Designing a nanobody against a Vibrio HEPN domain protein

The target was the pEK499-p136 HEPN domain-containing protein from Vibrio, possibly just one domain of it: MDSEGMEALAVSKSNVSTIVWATLCLEQKMERVLTDFFFGKFCGFDPKRHLFEKELLESSAMQFSFKKKLVQKVCVEHQGLSGKKSSKLQGALKRVMEVRNAFAHGQMTLDAKDGVVLNFYSGEHKKFRLNEKFWLNVEADFQTAEELLSEIIT

The starting binder was a nanobody of 121 residues: QVQLVETGGGLVQPGGSLRLSCTASGFTFSYYAMNWVRQAPGKGLEWLSSIGLSNSSTTYADSVKGRFTISRDNAKNTLYLQMNSLQPDDTAVYFCARSNGYFQYGPIDYWGQGTQVTVSS

Predicted structure:
């Protein structure tokens, strides 16, 4: 086990909290898409909007996957994004959610052959090799989701 | 020991250009997203730009978009900021900063000493 492999493991472990935080930020943008759709984009105080945000969107009863589904309906059926962009957003959000869940429930090991590996259970035993390609793909998915959600909000 | 050393600051006339460099040592540069942040006299910190693991993965604050370009050379362990169309309100200390991992969205864990940029006639 060399010092470069140990650094890669340490950096990968530090990213756990970052992935959770970045996913929460995407969730907040989805919430803004939904509140803007139901109450308009203008920023005056509205007690109904406040109740919706505080009691429904922020509750544990409304999960990431349900918000993702609602955003899709808002975008496709009510003119939020083009069909291609909406599909791209949904794919990126799905992969972000899968990565967040893997980091939340998985275990990292340093393997002599495969490098840093995230082992987790999702119906079966699965693994991600946490190499440069994996991290570039994860970053691309977060960036795609961020950009497309921001396009809806703007 | 993590070190970030900025160079390329100085005095420039309004409308001019500067290129800042940040040389990194003490860590594997290609594993970390990098940032530029500035602090004008008597003001708080203003994030300017971030770059992920490649030059195609960049973000910018609205105040500098179109005028500033962030880039990196992983072979030279160097981060760059090309600043064009500089104005007096760009006068600040410019800091190179490392994110705590692969994500450009992660928090900053190490800072350089900063380099002074002064835009004045």
């Amino acid at each position: 086990m060399d010092s470069e492999g140990m650094e890669a493991l340490a950096v990968s472990k530090s990213n756990v909290s970052t992935i959770v935080w970045a996913t929460l930020c995407l969730e907040q943008k989805m919430e803004r898409v939904l509140t803007d759709f139901f109450f308009g984009k203008f920023c005056g105080f509205d007690p109904k909007r406040h109740l919706f945000e505080k009691e429904l969107l922020e509750s544990s009863a409304m999960q990431f996957s349900f918000k993702k589904k609602l955003v899709q309906k808002v975008c496709v059926e009510h003119q939020g994004l083009s069909g291609k962009k909406s599909s791209k957003l949904q794919g990126a959000l799905k992969r972000v959610m899968e990565v967040r869940n893997a980091f939340a429930h998985g275990q990292m090991t340093l393997d002599a052959k495969d490098g840093v590996v995230l082992n987790f259970y999702s119906g079966e035993h699965k693994k991600f090799r946490l190499n440069e390609k994996f991290w570039l793909n994860v970053e691309a998915d977060f960036q795609t989701a961020e950009e497309l959600l921001s396009e809806i909000i703007t | 020991q993590v070190q970030l050393v900025e160079t390329g600051g100085g005095l420039v006339q309004p409308g001019g250009s500067l290129r800042l460099s940040c040389t990194a040592s003490g860590f594997t540069f290609s594993y970390y997203a990098m940032n530029w942040v500035r602090q004008a006299p008597g003001k708080g910190l203003e994030w300017l730009s971030s770059i992920g693991l490649s030059n195609s993965s960049t973000t910018y604050a609205d105040s500098v978009k179109g005028r500033f370009t962030i880039s990196r050379d992983n072979a030279k362990n160097t981060l760059y900021l090309q600043m064009n169309s500089l104005q007096p309100d760009d006068t600040a200390v410019y800091f190179c900063a490392r994110s705590n991992g692969y994500f450009q969205y992660g928090p900053i864990d190490y800072w350089g000493q900063g380099t002074q940029v002064t835009v004045s006639s």

All structures and outcomes here came from a structure prediction model, and real binding may differ. Residues are numbered sequentially along each chain, not by an antibody scheme.

The starting design set its three binding loops against a mostly helical surface. In CDR1, Thr28 and Tyr32 hydrogen-bonded to target Glu7, while Tyr31 bonded to target Glu4 and lay against Glu7 and Ala8. In CDR2, Leu53 rested on target Leu136, and Ser57 bonded to target Glu139. CDR3 placed Tyr102 against target Val11 and Trp135, and Phe103 against target Thr18, Glu139 and Phe142. Each variant was made from and compared with the working design, meaning the best one so far.

1. P107A, in CDR3, decreased predicted affinity. Pro107 had only grazed target Thr18, yet with alanine the model could not place the binder confidently. So light a contact hardly explains this, although proline's rigid ring may have helped shape the loop. Proline stayed.

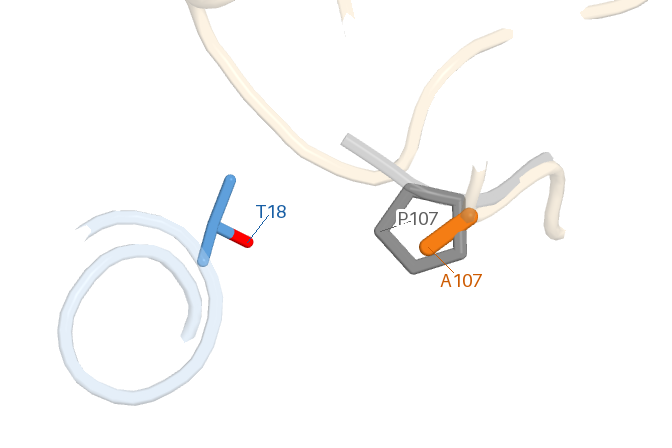
P107A laid onto the earlier pose near target Thr18, with the old side chain gray, the new one orange and the target blue. In every panel, a dashed line is a polar contact in that particular model; the description keeps to bonds found in a majority of the models.

2. G52D, in CDR2, was predicted to be very harmful. Gly52 had sat just within reach of target Glu139, and the variant had no reliable placement. Aspartate probably brought unwelcome bulk and negative charge close to that glutamate, and the change was dropped.

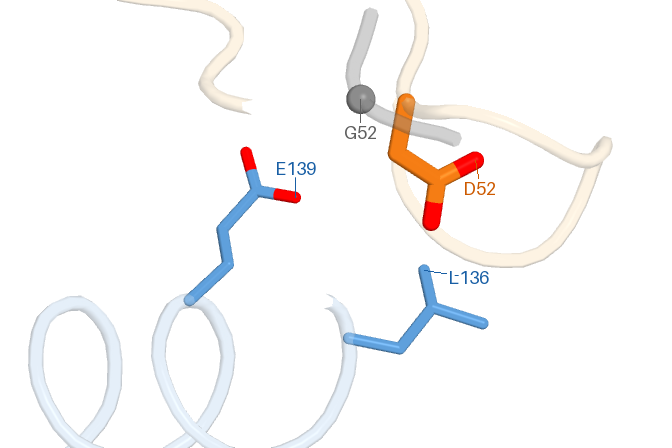
G52D beside target Leu136 and Glu139.

3. S56T in CDR2 and Y102M in CDR3 together increased predicted affinity. Ser56 had lacked a steady partner, whereas Thr56 made a backbone hydrogen bond with target Gln143. Met102 gave up tyrosine's contact with target Val11, kept Trp135, and added Val138 and a backbone hydrogen bond with Asn15. Binder Ser30 and Tyr31 also reached target Glu132. Flexible methionine may have fitted between the helices more easily than a ring, but neither change was tested alone. Both entered the working design.

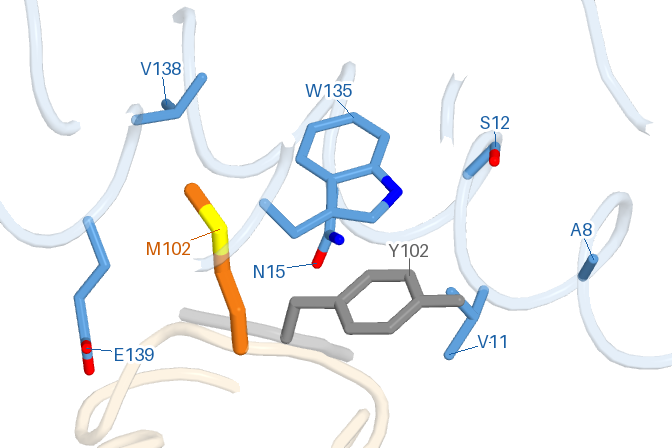
Y102M among target Val11, Asn15, Trp135 and Val138.

4. F27M, L53I and G101S, one in each loop, scored below the working design and were discarded. Binder positions 27 and 101 had only marginal contacts before and after. Ile53 still met target Trp135 and Leu136 but lost leucine's packing and backbone hydrogen bond with Glu139, and binder Ser30 and Tyr31 let go of target Glu132. Isoleucine branches closer to the backbone and may have fitted less well, though its effect was not isolated.

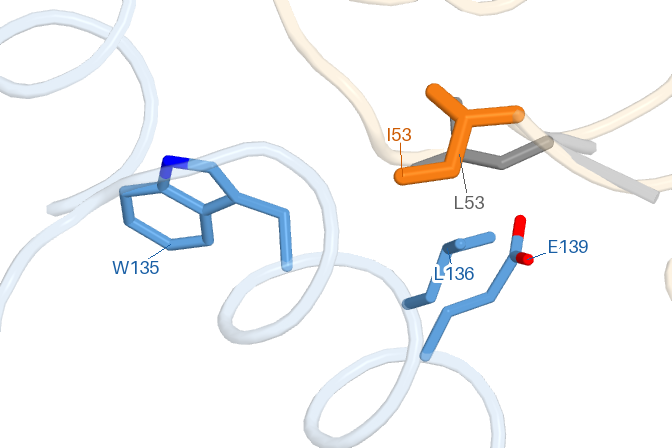
L53I against target Trp135, Leu136 and Glu139.

5. With T28Y, Y31K and Y32N, all in CDR1, the nanobody was far less likely to bind, by the model. The old residues had all touched target Glu7, and both tyrosines had covered Val11. The variant took a different pose, in which Lys31 formed a salt bridge with target Glu146 and the other two had no steady partner. An ion pair apparently could not replace the old network, so the loop stayed as it was.

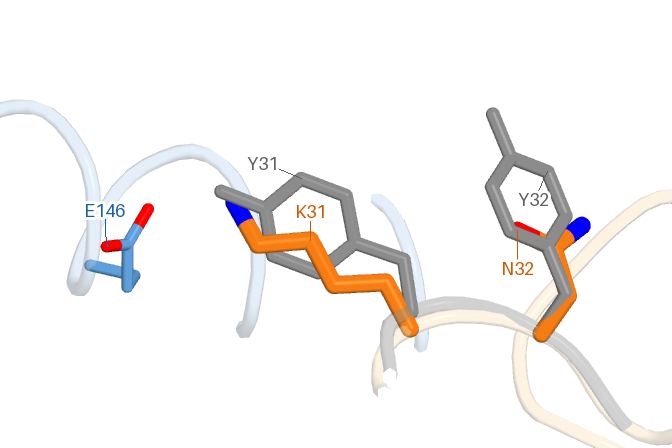
Y31K and Y32N near target Glu146, with the old binder laid onto the new pose.

6. M102I, alone in CDR3, was predicted to be helpful and was carried forward. Isoleucine kept methionine's backbone hydrogen bond with target Asn15 and its contacts with Asn15, Trp135 and Val138, and added Glu139. Nearby, binder Tyr105 replaced Phe103 against target Ala22. A stiffer, branched hydrophobic side chain may have filled this space while giving up less freedom of motion.

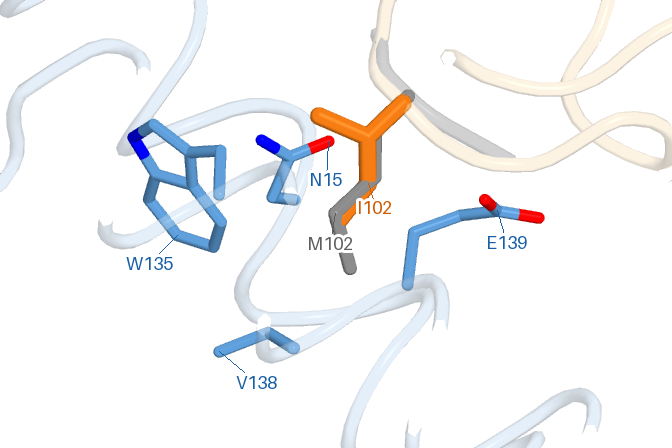
M102I among target Asn15, Trp135, Val138 and Glu139.

7. F103P, at the next CDR3 position, lowered predicted affinity. The phenyl ring had covered target Thr18, Ile19 and Phe142, while proline met only Glu139. Some contacts appeared elsewhere, but binder Ser30 and Tyr31 lost target Glu132, and binder Ser57 lost its bond to target Glu139. Proline's constrained backbone may have shifted how the whole nanobody sat. It was not kept.

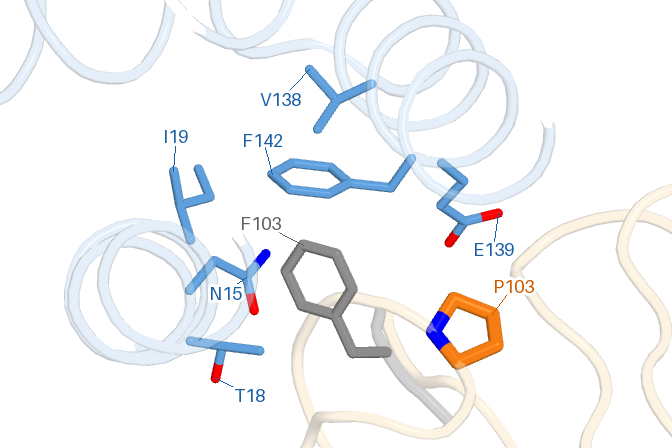
F103P near target Thr18, Ile19, Glu139 and Phe142.

8. S30G in CDR1, with F103D and Y105F in CDR3, scored above the working design. Gly30 held target Glu132 through a backbone hydrogen bond in place of serine's bond. Asp103 retained only target Thr18, and Phe105 lost tyrosine's contacts with target Thr18, Trp21 and Ala22. Meanwhile, binder Thr28 gained target Glu132, binder Tyr31 gained target Asn131, and binder Ser54 made a backbone hydrogen bond with target Glu139. Closer seating of CDR1 and CDR2 may have outweighed the lost CDR3 packing, though no single change can be credited. All three were adopted.

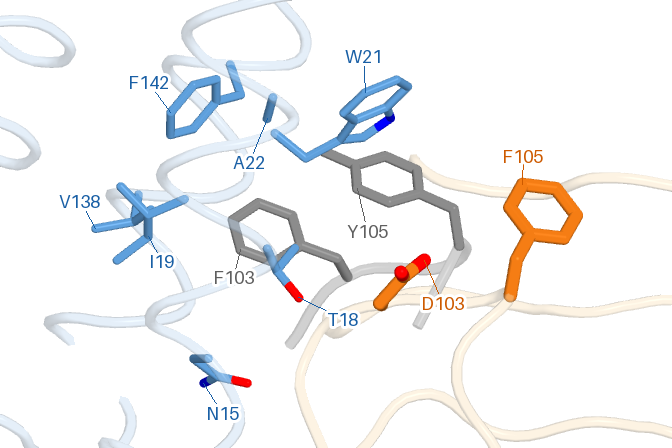
F103D and Y105F near target Thr18, Trp21, Ala22 and Phe142.

9. L53N and S57R in CDR2, with I102S in CDR3, sharply decreased predicted affinity and were rejected. Leu53 had lain against target Trp135, Leu136 and Glu139, and Ile102 against target Asn15, Thr18 and Glu139, while Ser57 had only brushed the surface. The model found no trustworthy arrangement for the variant. Replacing two hydrophobic anchors with polar residues was a plausible cause, although the bulky arginine could have contributed.

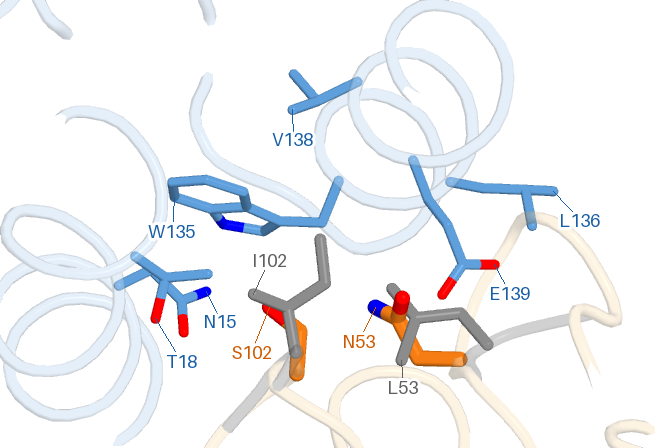
I102S and L53N laid onto the earlier pose near target Asn15, Thr18, Trp135, Leu136 and Glu139.

10. G30R, in CDR1, made binding much less likely, by the model. Arginine replaced glycine's backbone hydrogen bond to target Glu132 with salt bridges to Glu4 and Glu132. However, binder Thr28 lost target Glu132, and binder Tyr31 lost target Asn131 and Trp135. The charges matched, but the long side chain seemingly displaced its neighbors. Glycine remained.

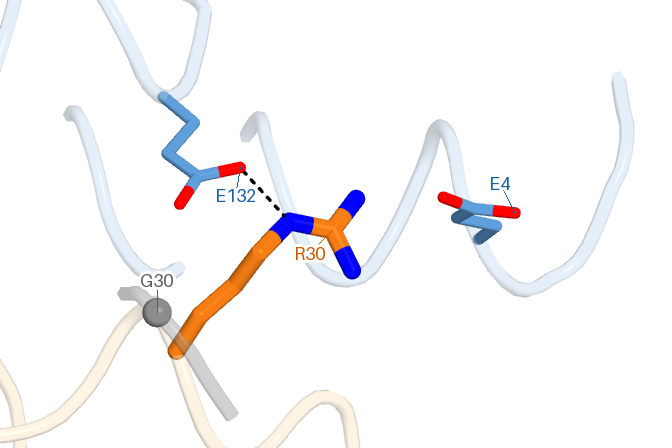
G30R with target Glu4 and Glu132.

11. T28A and Y31Q in CDR1, with S54T in CDR2, scored far below the working design and were set aside. Thr28 had hydrogen-bonded to target Glu7, Tyr31 had spanned a patch including target Ala8, Val11 and Trp135, and Ser54 had made a backbone bond with target Glu139. The variant's position was too uncertain to read contacts from. Losing threonine's hydroxyl and tyrosine's ring may have undermined CDR1.

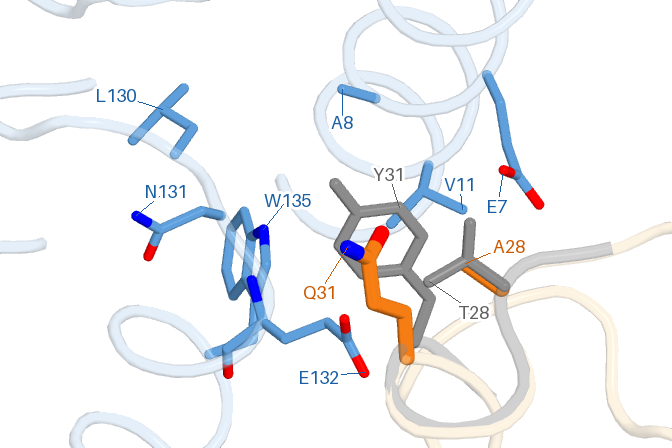
Y31Q and T28A laid onto the earlier pose near target Glu7, Val11, Glu132 and Trp135.

12. F27V, T28L and G30K, all in CDR1, were together predicted to be harmful. Binder position 27 remained peripheral. Leu28 kept the backbone bond with target Glu7 and lay against Glu4, Glu7 and Ala8, but had no hydroxyl for threonine's other bond. Lys30 traded glycine's backbone bond for a salt bridge with target Glu132. These gains apparently did not cover the losses, which included binder Tyr31's contact with target Glu7 and Ala8. None of the changes was kept.

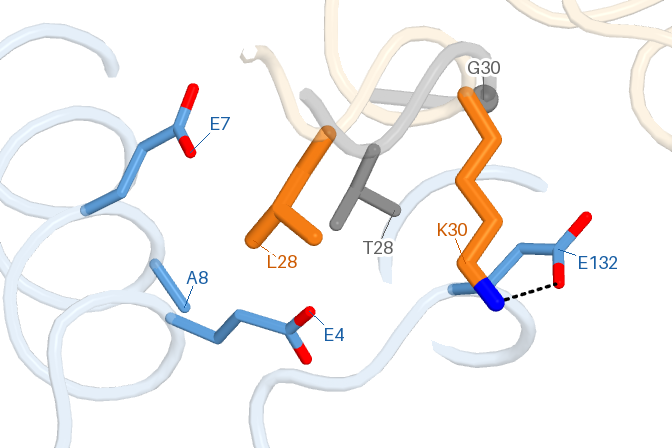
T28L and G30K beside target Glu4, Glu7, Ala8 and Glu132.

13. Y31V and Y32K in CDR1, with D103N in CDR3, greatly decreased predicted affinity. Val31 retained target Glu132 and Trp135 but lost the rest of tyrosine's patch. Lys32 bonded to target Ser14 and Asn15 instead of Glu7, and Asn103 only skimmed target Thr18 and Ala22. Binder Thr28 and Gly30 also lost their hydrogen bonds, suggesting that CDR1 had slipped without its rings. The working design stood.

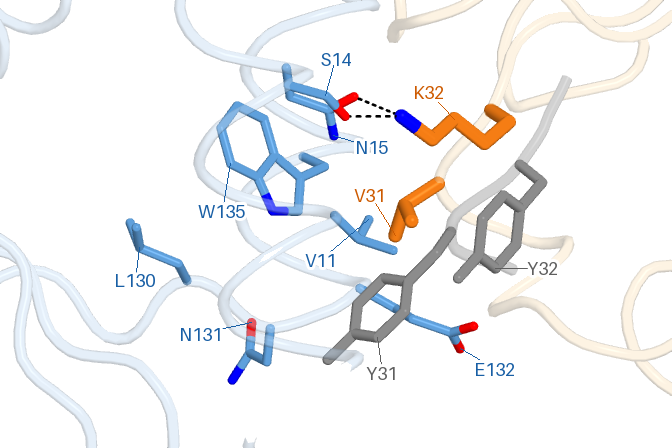
Y31V and Y32K among target Val11, Ser14, Asn15, Glu132 and Trp135.

14. G30K on its own scored far below the working design and was dropped. Lysine exchanged glycine's backbone bond for a salt bridge with target Glu132. As with arginine, binder Thr28 lost that glutamate, and binder Tyr31 lost target Asn131 and Trp135, which supported the idea of crowding. The milder decline in variant 12 suggested that the accompanying changes there had partly accommodated lysine.

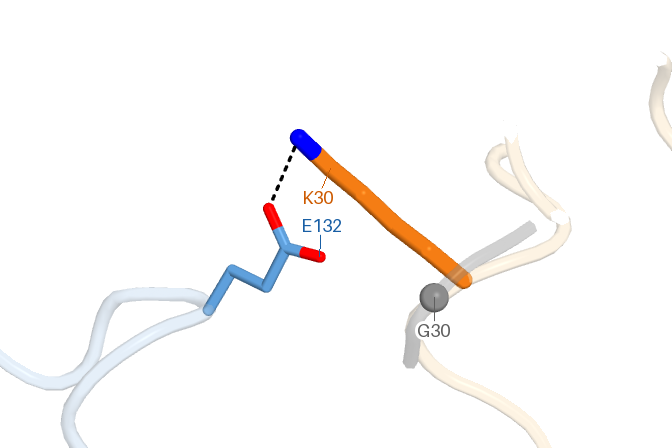
G30K beside target Glu132.

15. Y31R in CDR1, with S54N and S57I in CDR2, left the nanobody far less likely to bind, by the model, and none was retained. Previously, Tyr31 had made broad contact, Ser54 had bonded to target Glu139, and Ser57 had lightly touched target Glu139 and Gln143. No dependable pose emerged, so the contacts could not show which change mattered.

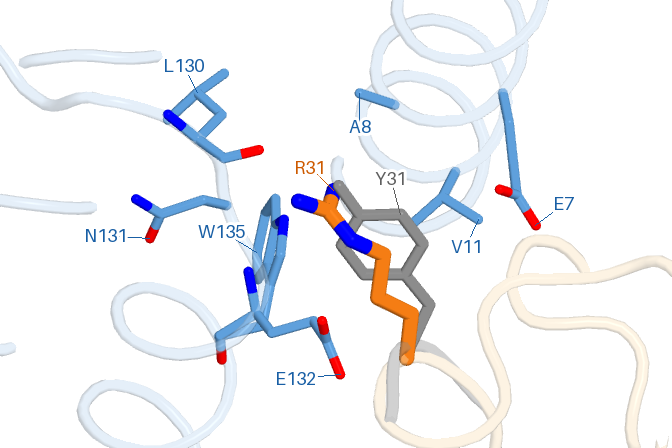
Y31R laid onto the earlier pose near target Glu7, Val11, Glu132 and Trp135.

16. Y31R alone was predicted to be very harmful and was rejected. Tyrosine had bridged target Glu7, Ala8 and Val11 on one side and Asn131, Glu132 and Trp135 on the other. This change by itself left the model unsure where the binder sat. Despite the nearby glutamates, the site seemed to suit a broad ring better than a positive charge.

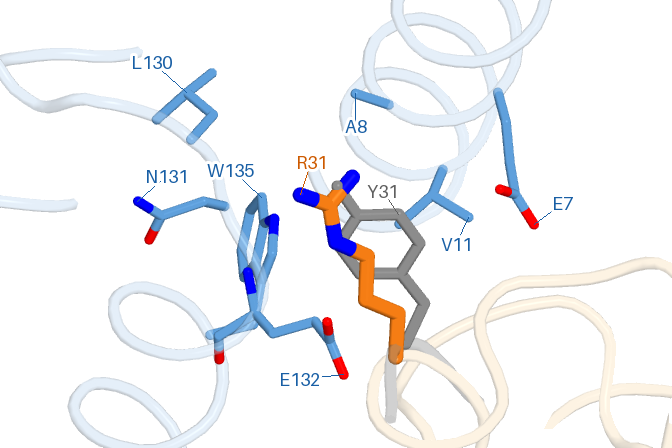
Y31R laid onto the earlier pose among target Glu7, Ala8, Val11, Asn131, Glu132 and Trp135.

The best design overall was variant 8, carrying S30G, S56T, Y102I, F103D and Y105F. It scored far above the start, and its predicted interface was confident.

Its sequence was: QVQLVETGGGLVQPGGSLRLSCTASGFTFGYYAMNWVRQAPGKGLEWLSSIGLSNTSTTYADSVKGRFTISRDNAKNTLYLQMNSLQPDDTAVYFCARSNGIDQFGPIDYWGQGTQVTVSS

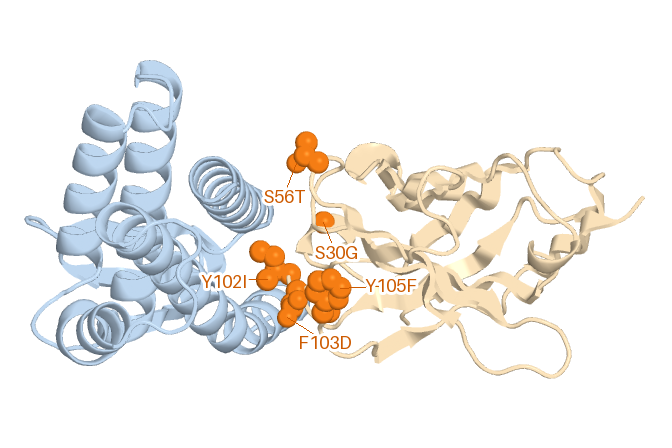
The whole final complex, with the target pale blue, the binder pale orange and side chains that differ from the start as orange spheres.

Against this target, the predictions favored a binder that spanned the helix bearing Glu7 and Asn15 and the one bearing Glu132 and Glu139. In CDR1, that meant a hydrogen-bonding threonine at 28, tiny glycine at 30 and tyrosines at 31 and 32, with the most direct evidence at 30 and 31. In CDR2, the favored design had hydrophobic Leu53 against target Trp135 and Leu136, and small polar residues at 54 and 56 bonding to target Glu139 and Gln143. In CDR3, the model preferred isoleucine at 102 and proline at 107, while a ring at 103 was dispensable alongside other changes. It disfavored aspartate at binder position 52, proline at 103 and long positive side chains at 30 or 31. Although this surface was acidic, none of the new salt bridges made up for the contacts lost with them.